Student: The target is an AlpA family phage regulatory protein from Bartonella.

Target sequence: MNEEKLTASIEKISLFEQALLSMRLQRLVNIQDLSIYLGMSMTYIRELVKIGAFPKPIQEGRYLKWDLVEIDRYIEAKKTERDSVELS

Starting nanobody, numbered sequentially like the target: QVQLQESGGGLVQTGGSLRLSCKASGRGYIIDVTAWSRQAPGKQREFVASISSSGGLTYYSGSVKGRFTVSRDNAKETVYLQMNDLKPEDSAVYYCAAVVRDRDSDSDDYKAYWGRGTQVTVSS

Predicted complex (target, then binder):
Amino acid sequence: MNEEKLTASIEKISLFEQALLSMRLQRLVNIQDLSIYLGMSMTYIRELVKIGAFPKPIQEGRYLKWDLVEIDRYIEAKKTERDSVELS
Amino acid sequence: QVQLQESGGGLVQTGGSLRLSCKASGRGYIIDVTAWSRQAPGKQREFVASISSSGGLTYYSGSVKGRFTVSRDNAKETVYLQMNDLKPEDSAVYYCAAVVRDRDSDSDDYKAYWGRGTQVTVSS
């Protein structure tokens, strides 16, 4: 058995898991991470913010961050509205 | 370019109803989202409601949920805001806005456009 090859494989899995945990533990995210989280382009998100059709960012120093709790509520509200509209 | 024109504002008593319209015109663009916002004197503009281009995805601010309904008529390229159980604090200039993309573009070229607004005044 090649312990060195097995150890390297374990380290790769750990780094991947650590990245996933970091993403899931972040409550405040920048627009780049938000874009990935929602599957929406950063430009689209910015334009929605301009017209008020998206949760407002929090200013944290020179950075704009979004609260994922607020984002999740925004998504749940859209799902609730979708489900309340029935097509014949 | 996209042009947005609001109509339907006016004076109404508390508890009354109004329906606002936002008619879009222009060529070469696809509207993805239309939104209503309002601004009372001395206050910041605040979000009221939005609707997706499909008409199936709506979103409301907490202050109007249950009283206001946003809808669309694709044939008329018009978005409506039905406002029921109106209160004096609903008095404001109501603006429609839209996020659009170029029909022929293969890039993320989104732009927001605003209408000129329509006044709603709710008397006590």

Tutor: Every structure and outcome here is predicted by computation rather than measured.

Student: The first trial puts glutamine in place of the binder's Ser50 in CDR2 and aspartate in place of Lys111 in CDR3. The old residues graze the target's Ala53 and Glu47, respectively. What happens?

Tutor: It ranks about the same, so the starting design remains the incumbent, our best so far. The variant has no reliable pose from which to read contacts.

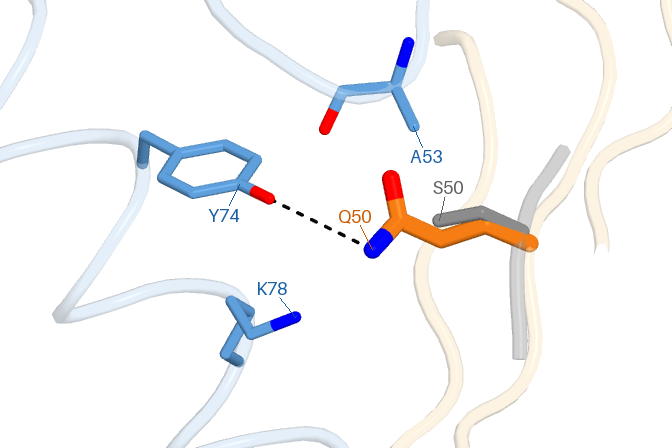
Glutamine in place of Ser50 near target Ala53, Tyr74 and Lys78, with the old side chain gray, the new one orange and the target blue. The close-ups each come from a single predicted structure, whose polar contacts are dashed; only those that persist from model to model count as bonds in the text.

Student: What about alanine in place of Ser50 and, in CDR3, valine for Ala97, leucine for Tyr110 and valine for Lys111? Ala97 rests on target Ile51, and Tyr110 on target Thr43, Tyr44 and Glu47.

Tutor: Predicted binding is weaker. The pose is uncertain, and no single substitution can be blamed.

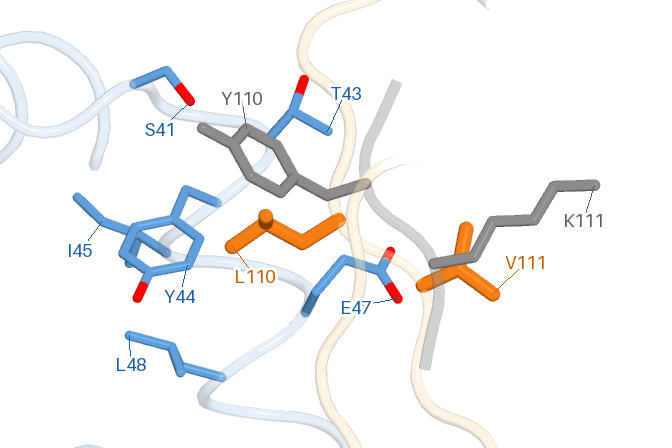
Leucine for Tyr110 and valine for Lys111, laid onto the earlier pose near target Thr43, Tyr44 and Glu47.

Student: Next come isoleucine in place of Ala35, glutamate for Leu57, histidine for Thr58 and asparagine for Val99. On the target, Ala35 contacts Ile51, Leu57 brushes Lys78 and Arg82, Thr58 hydrogen-bonds to Glu81, and Val99 nestles against Tyr44, Glu47, Leu48 and Ile51.

Tutor: This ranks worse, with no dependable pose. Polar asparagine may suit that largely greasy patch poorly, though the other substitutions could matter too.

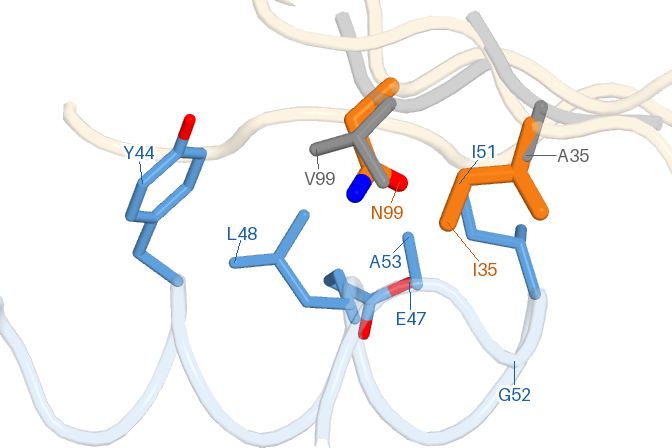
Asparagine for Val99 and isoleucine for Ala35, laid onto the earlier pose near target Tyr44, Leu48 and Ile51.

Student: And serine in place of Ala112 in CDR3, whose backbone hydrogen-bonds to target Glu47?

Tutor: That is predicted to bind more tightly and becomes the incumbent. Serine keeps the backbone bond and offers Glu47 its hydroxyl as well, which probably explains the gain. Elsewhere, binder Lys65 forms a salt bridge with target Glu81, and binder Asp108 settles against target Ser41.

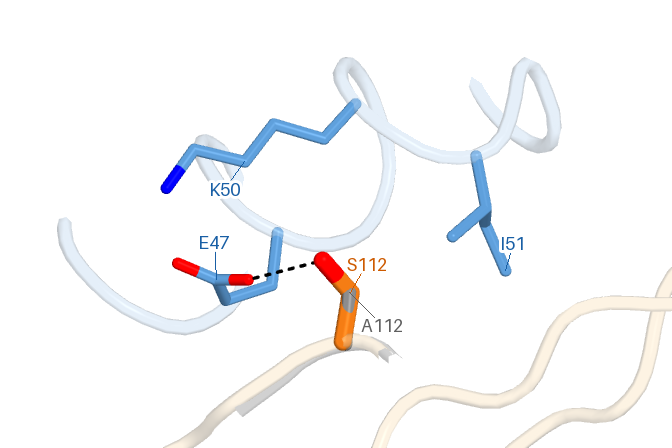
Serine in place of Ala112, with target Glu47, Lys50 and Ile51.

Student: With Ser112 carried forward, what about tyrosine in place of Asp32, aspartate for Ser50 and asparagine for Val99? Asp32, in CDR1, leans on target Tyr44, and the others sit by the target's Ala53 and greasy patch.

Tutor: It ranks far lower and lacks a trustworthy pose. Asn99 has now appeared in two weaker variants, which is suggestive, but never alone.

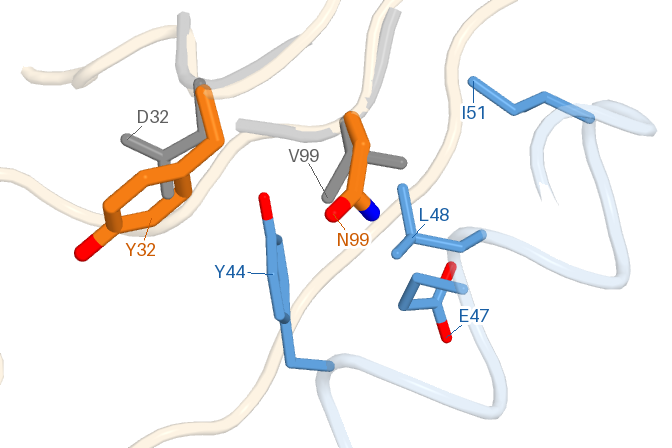
Asparagine for Val99 and tyrosine for Asp32, laid onto the earlier pose near target Tyr44, Glu47, Leu48 and Ile51.

Student: How does arginine fare in place of Tyr110, which lies against target Thr43, Tyr44 and Glu47?

Tutor: Predicted binding is weaker. Arginine touches the same residues, while the salt bridge from binder Lys65 to target Glu81 disappears. The local contacts don't explain the drop, and a positive charge near Glu47 is no guarantee of a gain.

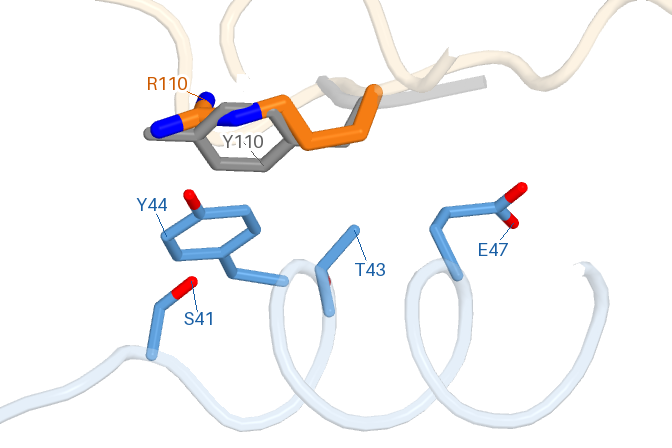
Arginine in place of Tyr110, with target Ser41, Thr43, Tyr44 and Glu47.

Student: Now isoleucine in place of Val33, tyrosine for Ser50, tyrosine for Asp108 and glycine for Tyr110. The old residues meet the target at Leu48, Ala53, Ser41 and the stretch around Tyr44, respectively.

Tutor: The variant ranks much worse, without a credible pose. Glycine leaves no side chain for packing at 110, and the added bulk elsewhere may crowd the interface, but these effects can't be separated.

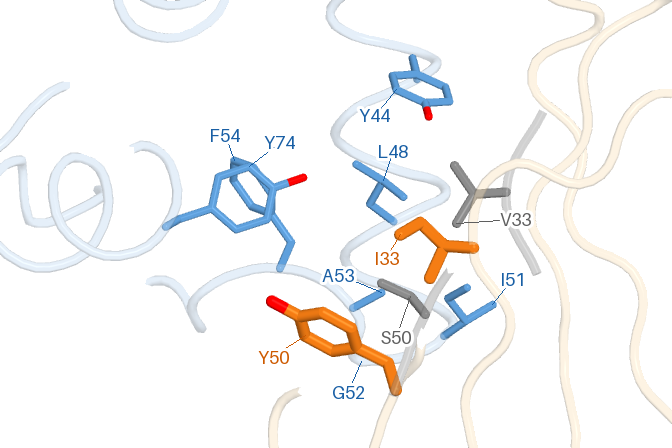
Isoleucine for Val33 and tyrosine for Ser50, near target Leu48, Ala53 and Tyr74.

Student: What about tyrosine in place of Asp32, next to target Tyr44, with alanine in place of Ser112, which hydrogen-bonds to target Glu47?

Tutor: Predicted binding is far weaker, and the pose is unresolved. Alanine gives up the helpful hydroxyl. Tyr32 may add to the damage, since both variants carrying it fall sharply.

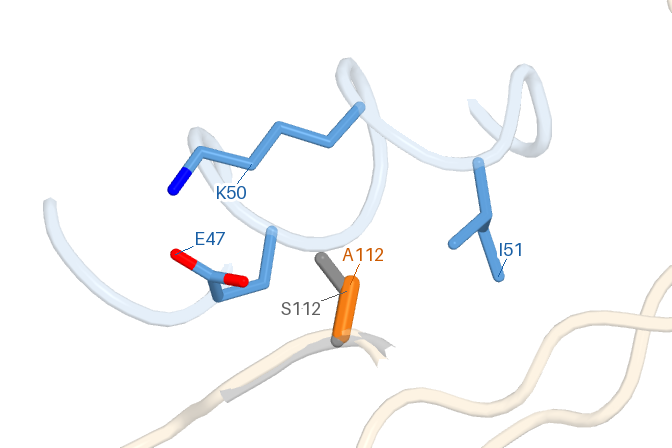
Alanine in place of Ser112, with target Glu47, Lys50 and Ile51.

Student: And serine alone in place of Lys111, which just brushes target Glu47?

Tutor: The ranking hardly moves, so the incumbent stays. Serine makes the same glancing contact, suggesting that the lysine's charge contributes little.

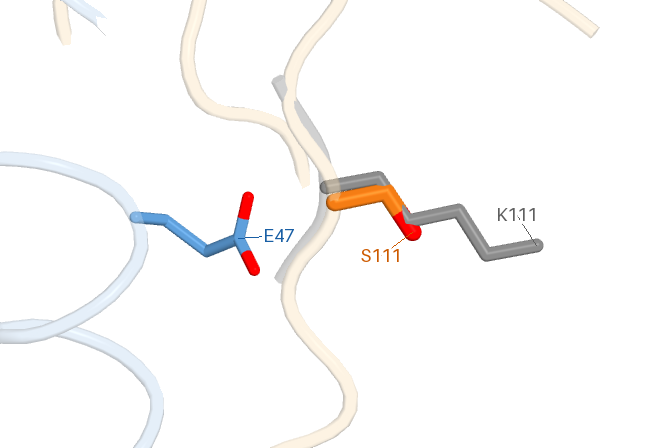
Serine in place of Lys111, beside target Glu47.

Student: Ala98 in CDR3 is only lightly in touch with target Ile51. What does histidine do in its place?

Tutor: It ranks far lower, with no reliable pose. Perhaps the ring has no room, or it disturbs the loop between binder Ala97 and Val99. A faint contact need not mean a position is free to vary.

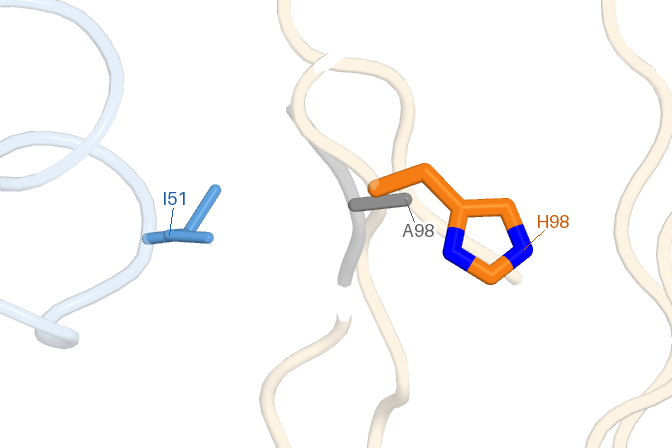
Histidine in place of Ala98, beside target Ile51.

Student: Then tyrosine in place of Val99, against target Tyr44, Glu47, Leu48 and Ile51?

Tutor: That is predicted to bind much more weakly, and its placement is uncertain. Taken with the asparagine variants, it suggests a site that needs a side chain both compact and nonpolar.

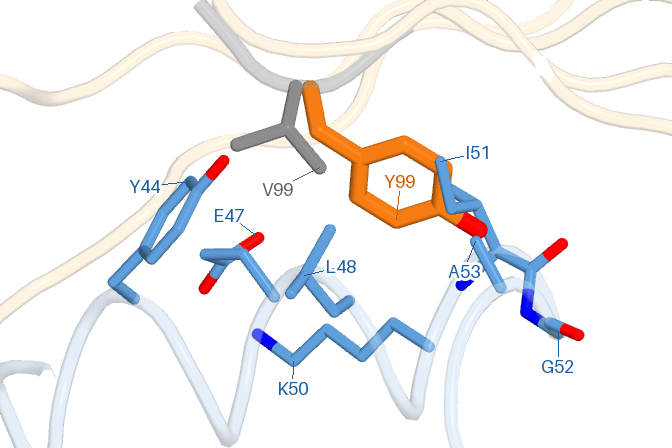
Tyrosine in place of Val99, laid onto the earlier pose near target Tyr44, Glu47, Leu48 and Ile51.

Student: Next are valine in place of Ile31 and glutamate for Val33 in CDR1, plus glycine for Leu57 in CDR2. Ile31 has no lasting target contact, Val33 sits on target Leu48, and Leu57 now rests on target Arg82.

Tutor: This ranks better, and all three carry forward. Glu33 still lies against Leu48 and also forms a salt bridge with target Lys78. Val31 makes no steady contact, and Gly57 only skims Lys78. The new charge pair is a plausible cause, though it isn't tested alone.

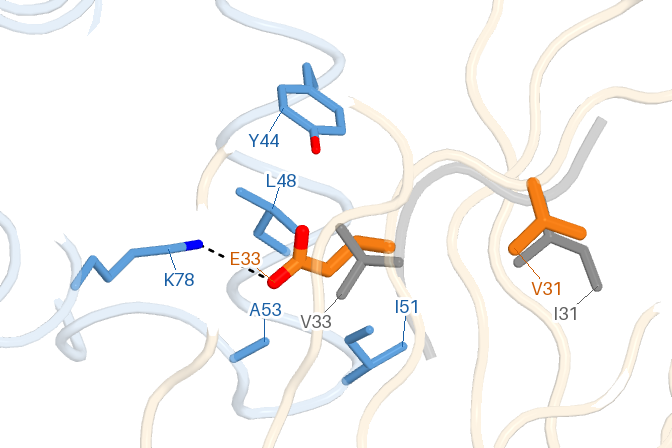
Glutamate for Val33 and valine for Ile31, with target Tyr44, Leu48 and Lys78.

Student: What of glutamine in place of Ser50, isoleucine for Thr58, glutamate for Asp109 and arginine for Tyr110? Ser50 grazes target Ala53, and Thr58 now grazes target Ala77, Lys78 and Glu81. Asp109 has no steady partner, while Tyr110 covers target Thr43, Tyr44 and Glu47.

Tutor: Predicted binding is stronger, making this the incumbent. Gln50 lies against target Ala53 and Tyr74, hydrogen-bonding to the former's backbone and to the latter. Ile58 rests on Glu81, Glu109 brushes Thr43, and Arg110 keeps the tyrosine's contacts. Binder Glu33 gains a hydrogen bond to target Tyr44, while binder Ala35 and Phe47 ease off target Ile51 and Gly52.

Glutamine's longer reach may help. Yet it brought no gain alongside Asp111, and Arg110 alone ranked worse, so context seems to matter and the credit belongs to the group.

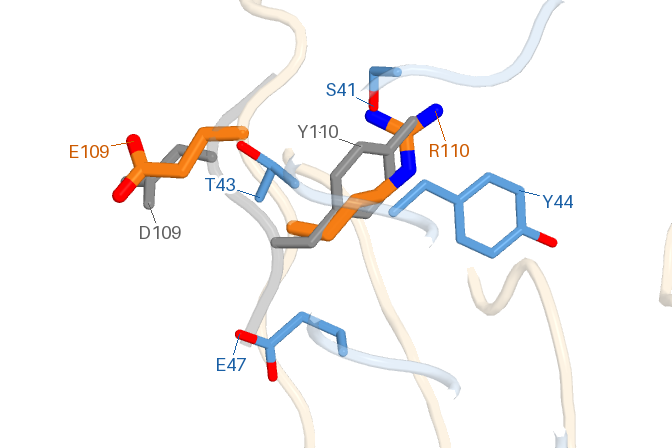
Arginine for Tyr110 and glutamate for Asp109, with target Ser41, Thr43, Tyr44 and Glu47.

Student: How about glutamine in place of Ala97, which sits on target Ile51?

Tutor: It ranks lower. Glutamine still contacts Ile51, and binder Glu33 now leans on target Tyr44, but binder Val99 loses its hold on target Leu48. The larger residue may nudge the loop out of its fit.

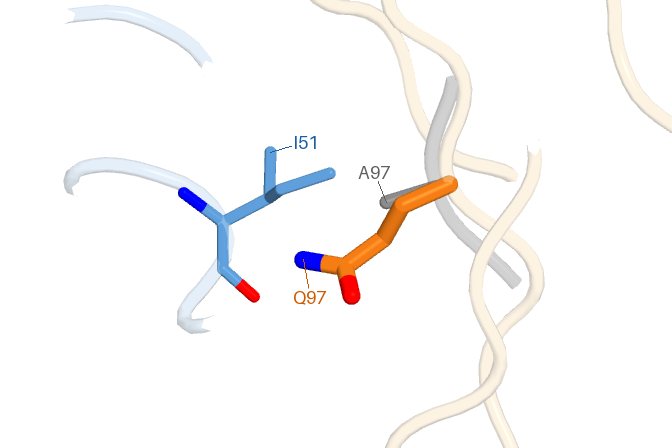
Glutamine in place of Ala97, beside target Ile51.

Student: And aspartate in place of Gly55 in CDR2, with histidine for Arg101 in CDR3? Gly55 skims target Arg82, and Arg101 has no consistent target contact.

Tutor: The pair is predicted to bind more tightly, and both are kept. Asp55 still only skims Arg82, and His101 has no steady partner, but binder Ile58 gains a hydrogen bond with target Lys78, backbone to backbone. A negative charge near Arg82 might help, although no salt bridge appears and the cause is unclear.

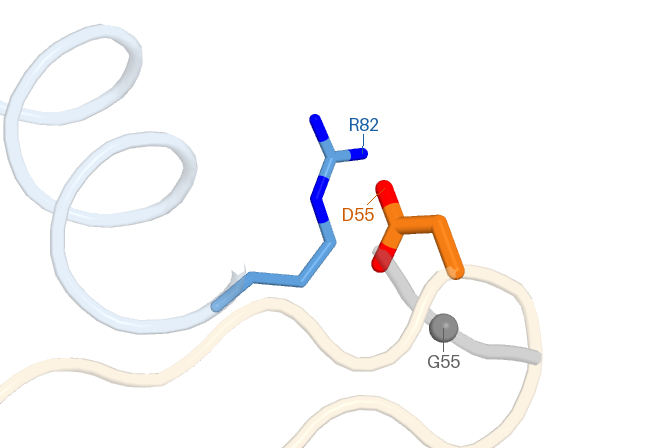
Aspartate in place of Gly55, beside target Arg82.

Student: What happens with tyrosine back in place of Arg110, against target Thr43, Tyr44 and Glu47?

Tutor: Predicted binding is essentially unchanged, and the incumbent keeps arginine. Tyrosine covers the same residues, so either appears to serve in this setting. Arginine is therefore unlikely to have driven its group's earlier gain.

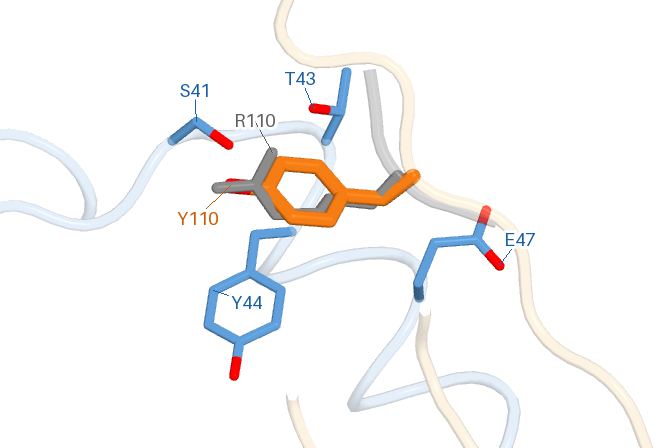
Tyrosine in place of Arg110, with target Ser41, Thr43, Tyr44 and Glu47.

Student: And leucine in place of Ala35 in CDR1, now only grazing target Ile51 and Ala53?

Tutor: That ranks far worse, with no dependable pose. Isoleucine here was also part of a weaker variant, so there is probably little room beyond a methyl group.

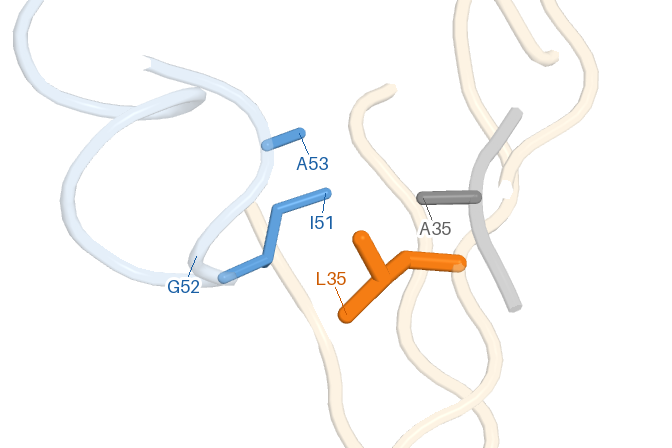
Leucine in place of Ala35, with target Ile51, Gly52 and Ala53.

Student: What about proline in place of Glu33, serine for Gln50 and phenylalanine for Arg110? On the target, Glu33 engages Tyr44, Leu48 and Lys78, Gln50 bonds to Ala53 and Tyr74, and Arg110 covers Thr43, Tyr44 and Glu47.

Tutor: Predicted binding is much weaker. Pro33 touches Tyr44 and Leu48 without the hydrogen bond or salt bridge, Ser50 merely grazes Ala53, and Phe110 keeps the arginine's contacts. Binder Asp32 leaves target Tyr44, and Ile58 loses its backbone bond. New packing by binder Ala35, Phe47 and Ile58 apparently cannot replace the lost polar bonds, though no substitution is isolated.

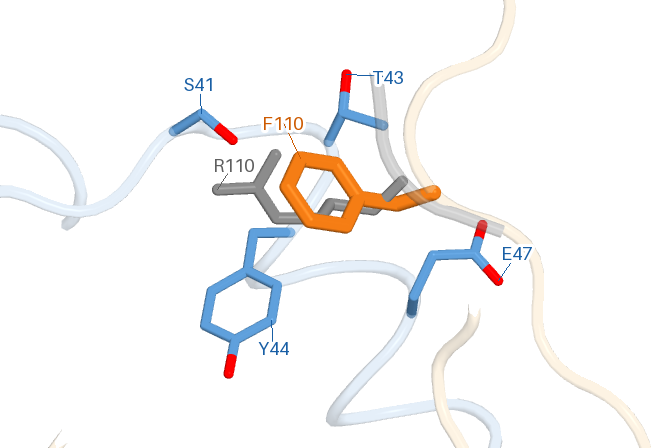
Phenylalanine in place of Arg110, with target Ser41, Thr43, Tyr44 and Glu47.

Student: Which design is best overall?

Tutor: The incumbent that gained Asp55 and His101. It ranks far better than the start, and its predicted interface is confident.

Final sequence: QVQLQESGGGLVQTGGSLRLSCKASGRGYIVDETAWSRQAPGKQREFVAQISSSDGGIYYSGSVKGRFTVSRDNAKETVYLQMNDLKPEDSAVYYCAAVVHDRDSDSDERKSYWGRGTQVTVSS

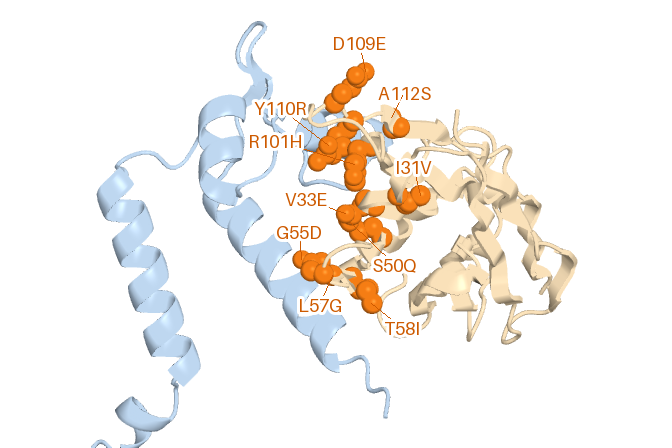
The final complex, with the target pale blue, the binder pale orange and side chains that differ from the start as orange spheres.

Student: So what does this target want from a binder?

Tutor: The predictions favor compact nonpolar packing bordered by polar bonds. The target's Tyr44, Leu48 and Ile51 form the central patch, met by binder Val99, with Ala97 and Trp114 on Ile51 and Asp32 on Tyr44. Target Glu47 suits a small hydrogen-bond donor at binder position 112, the only gain traced to a single substitution. Binder position 110 takes a large side chain, with tyrosine at least matching arginine.

Favored combinations also give target Lys78 and Tyr44 an acidic partner in Glu33, and reach target Ala53 and Tyr74 with Gln50. Binder Ile58, Tyr59, Tyr60 and Lys65 line the target helix from Tyr74 to Glu81.

The predictions argue against added bulk at binder positions 35, 97, 98 and 99. Less certainly, they disfavor asparagine at 99, tyrosine at 32, and giving up the polar bonds at 33 and 50.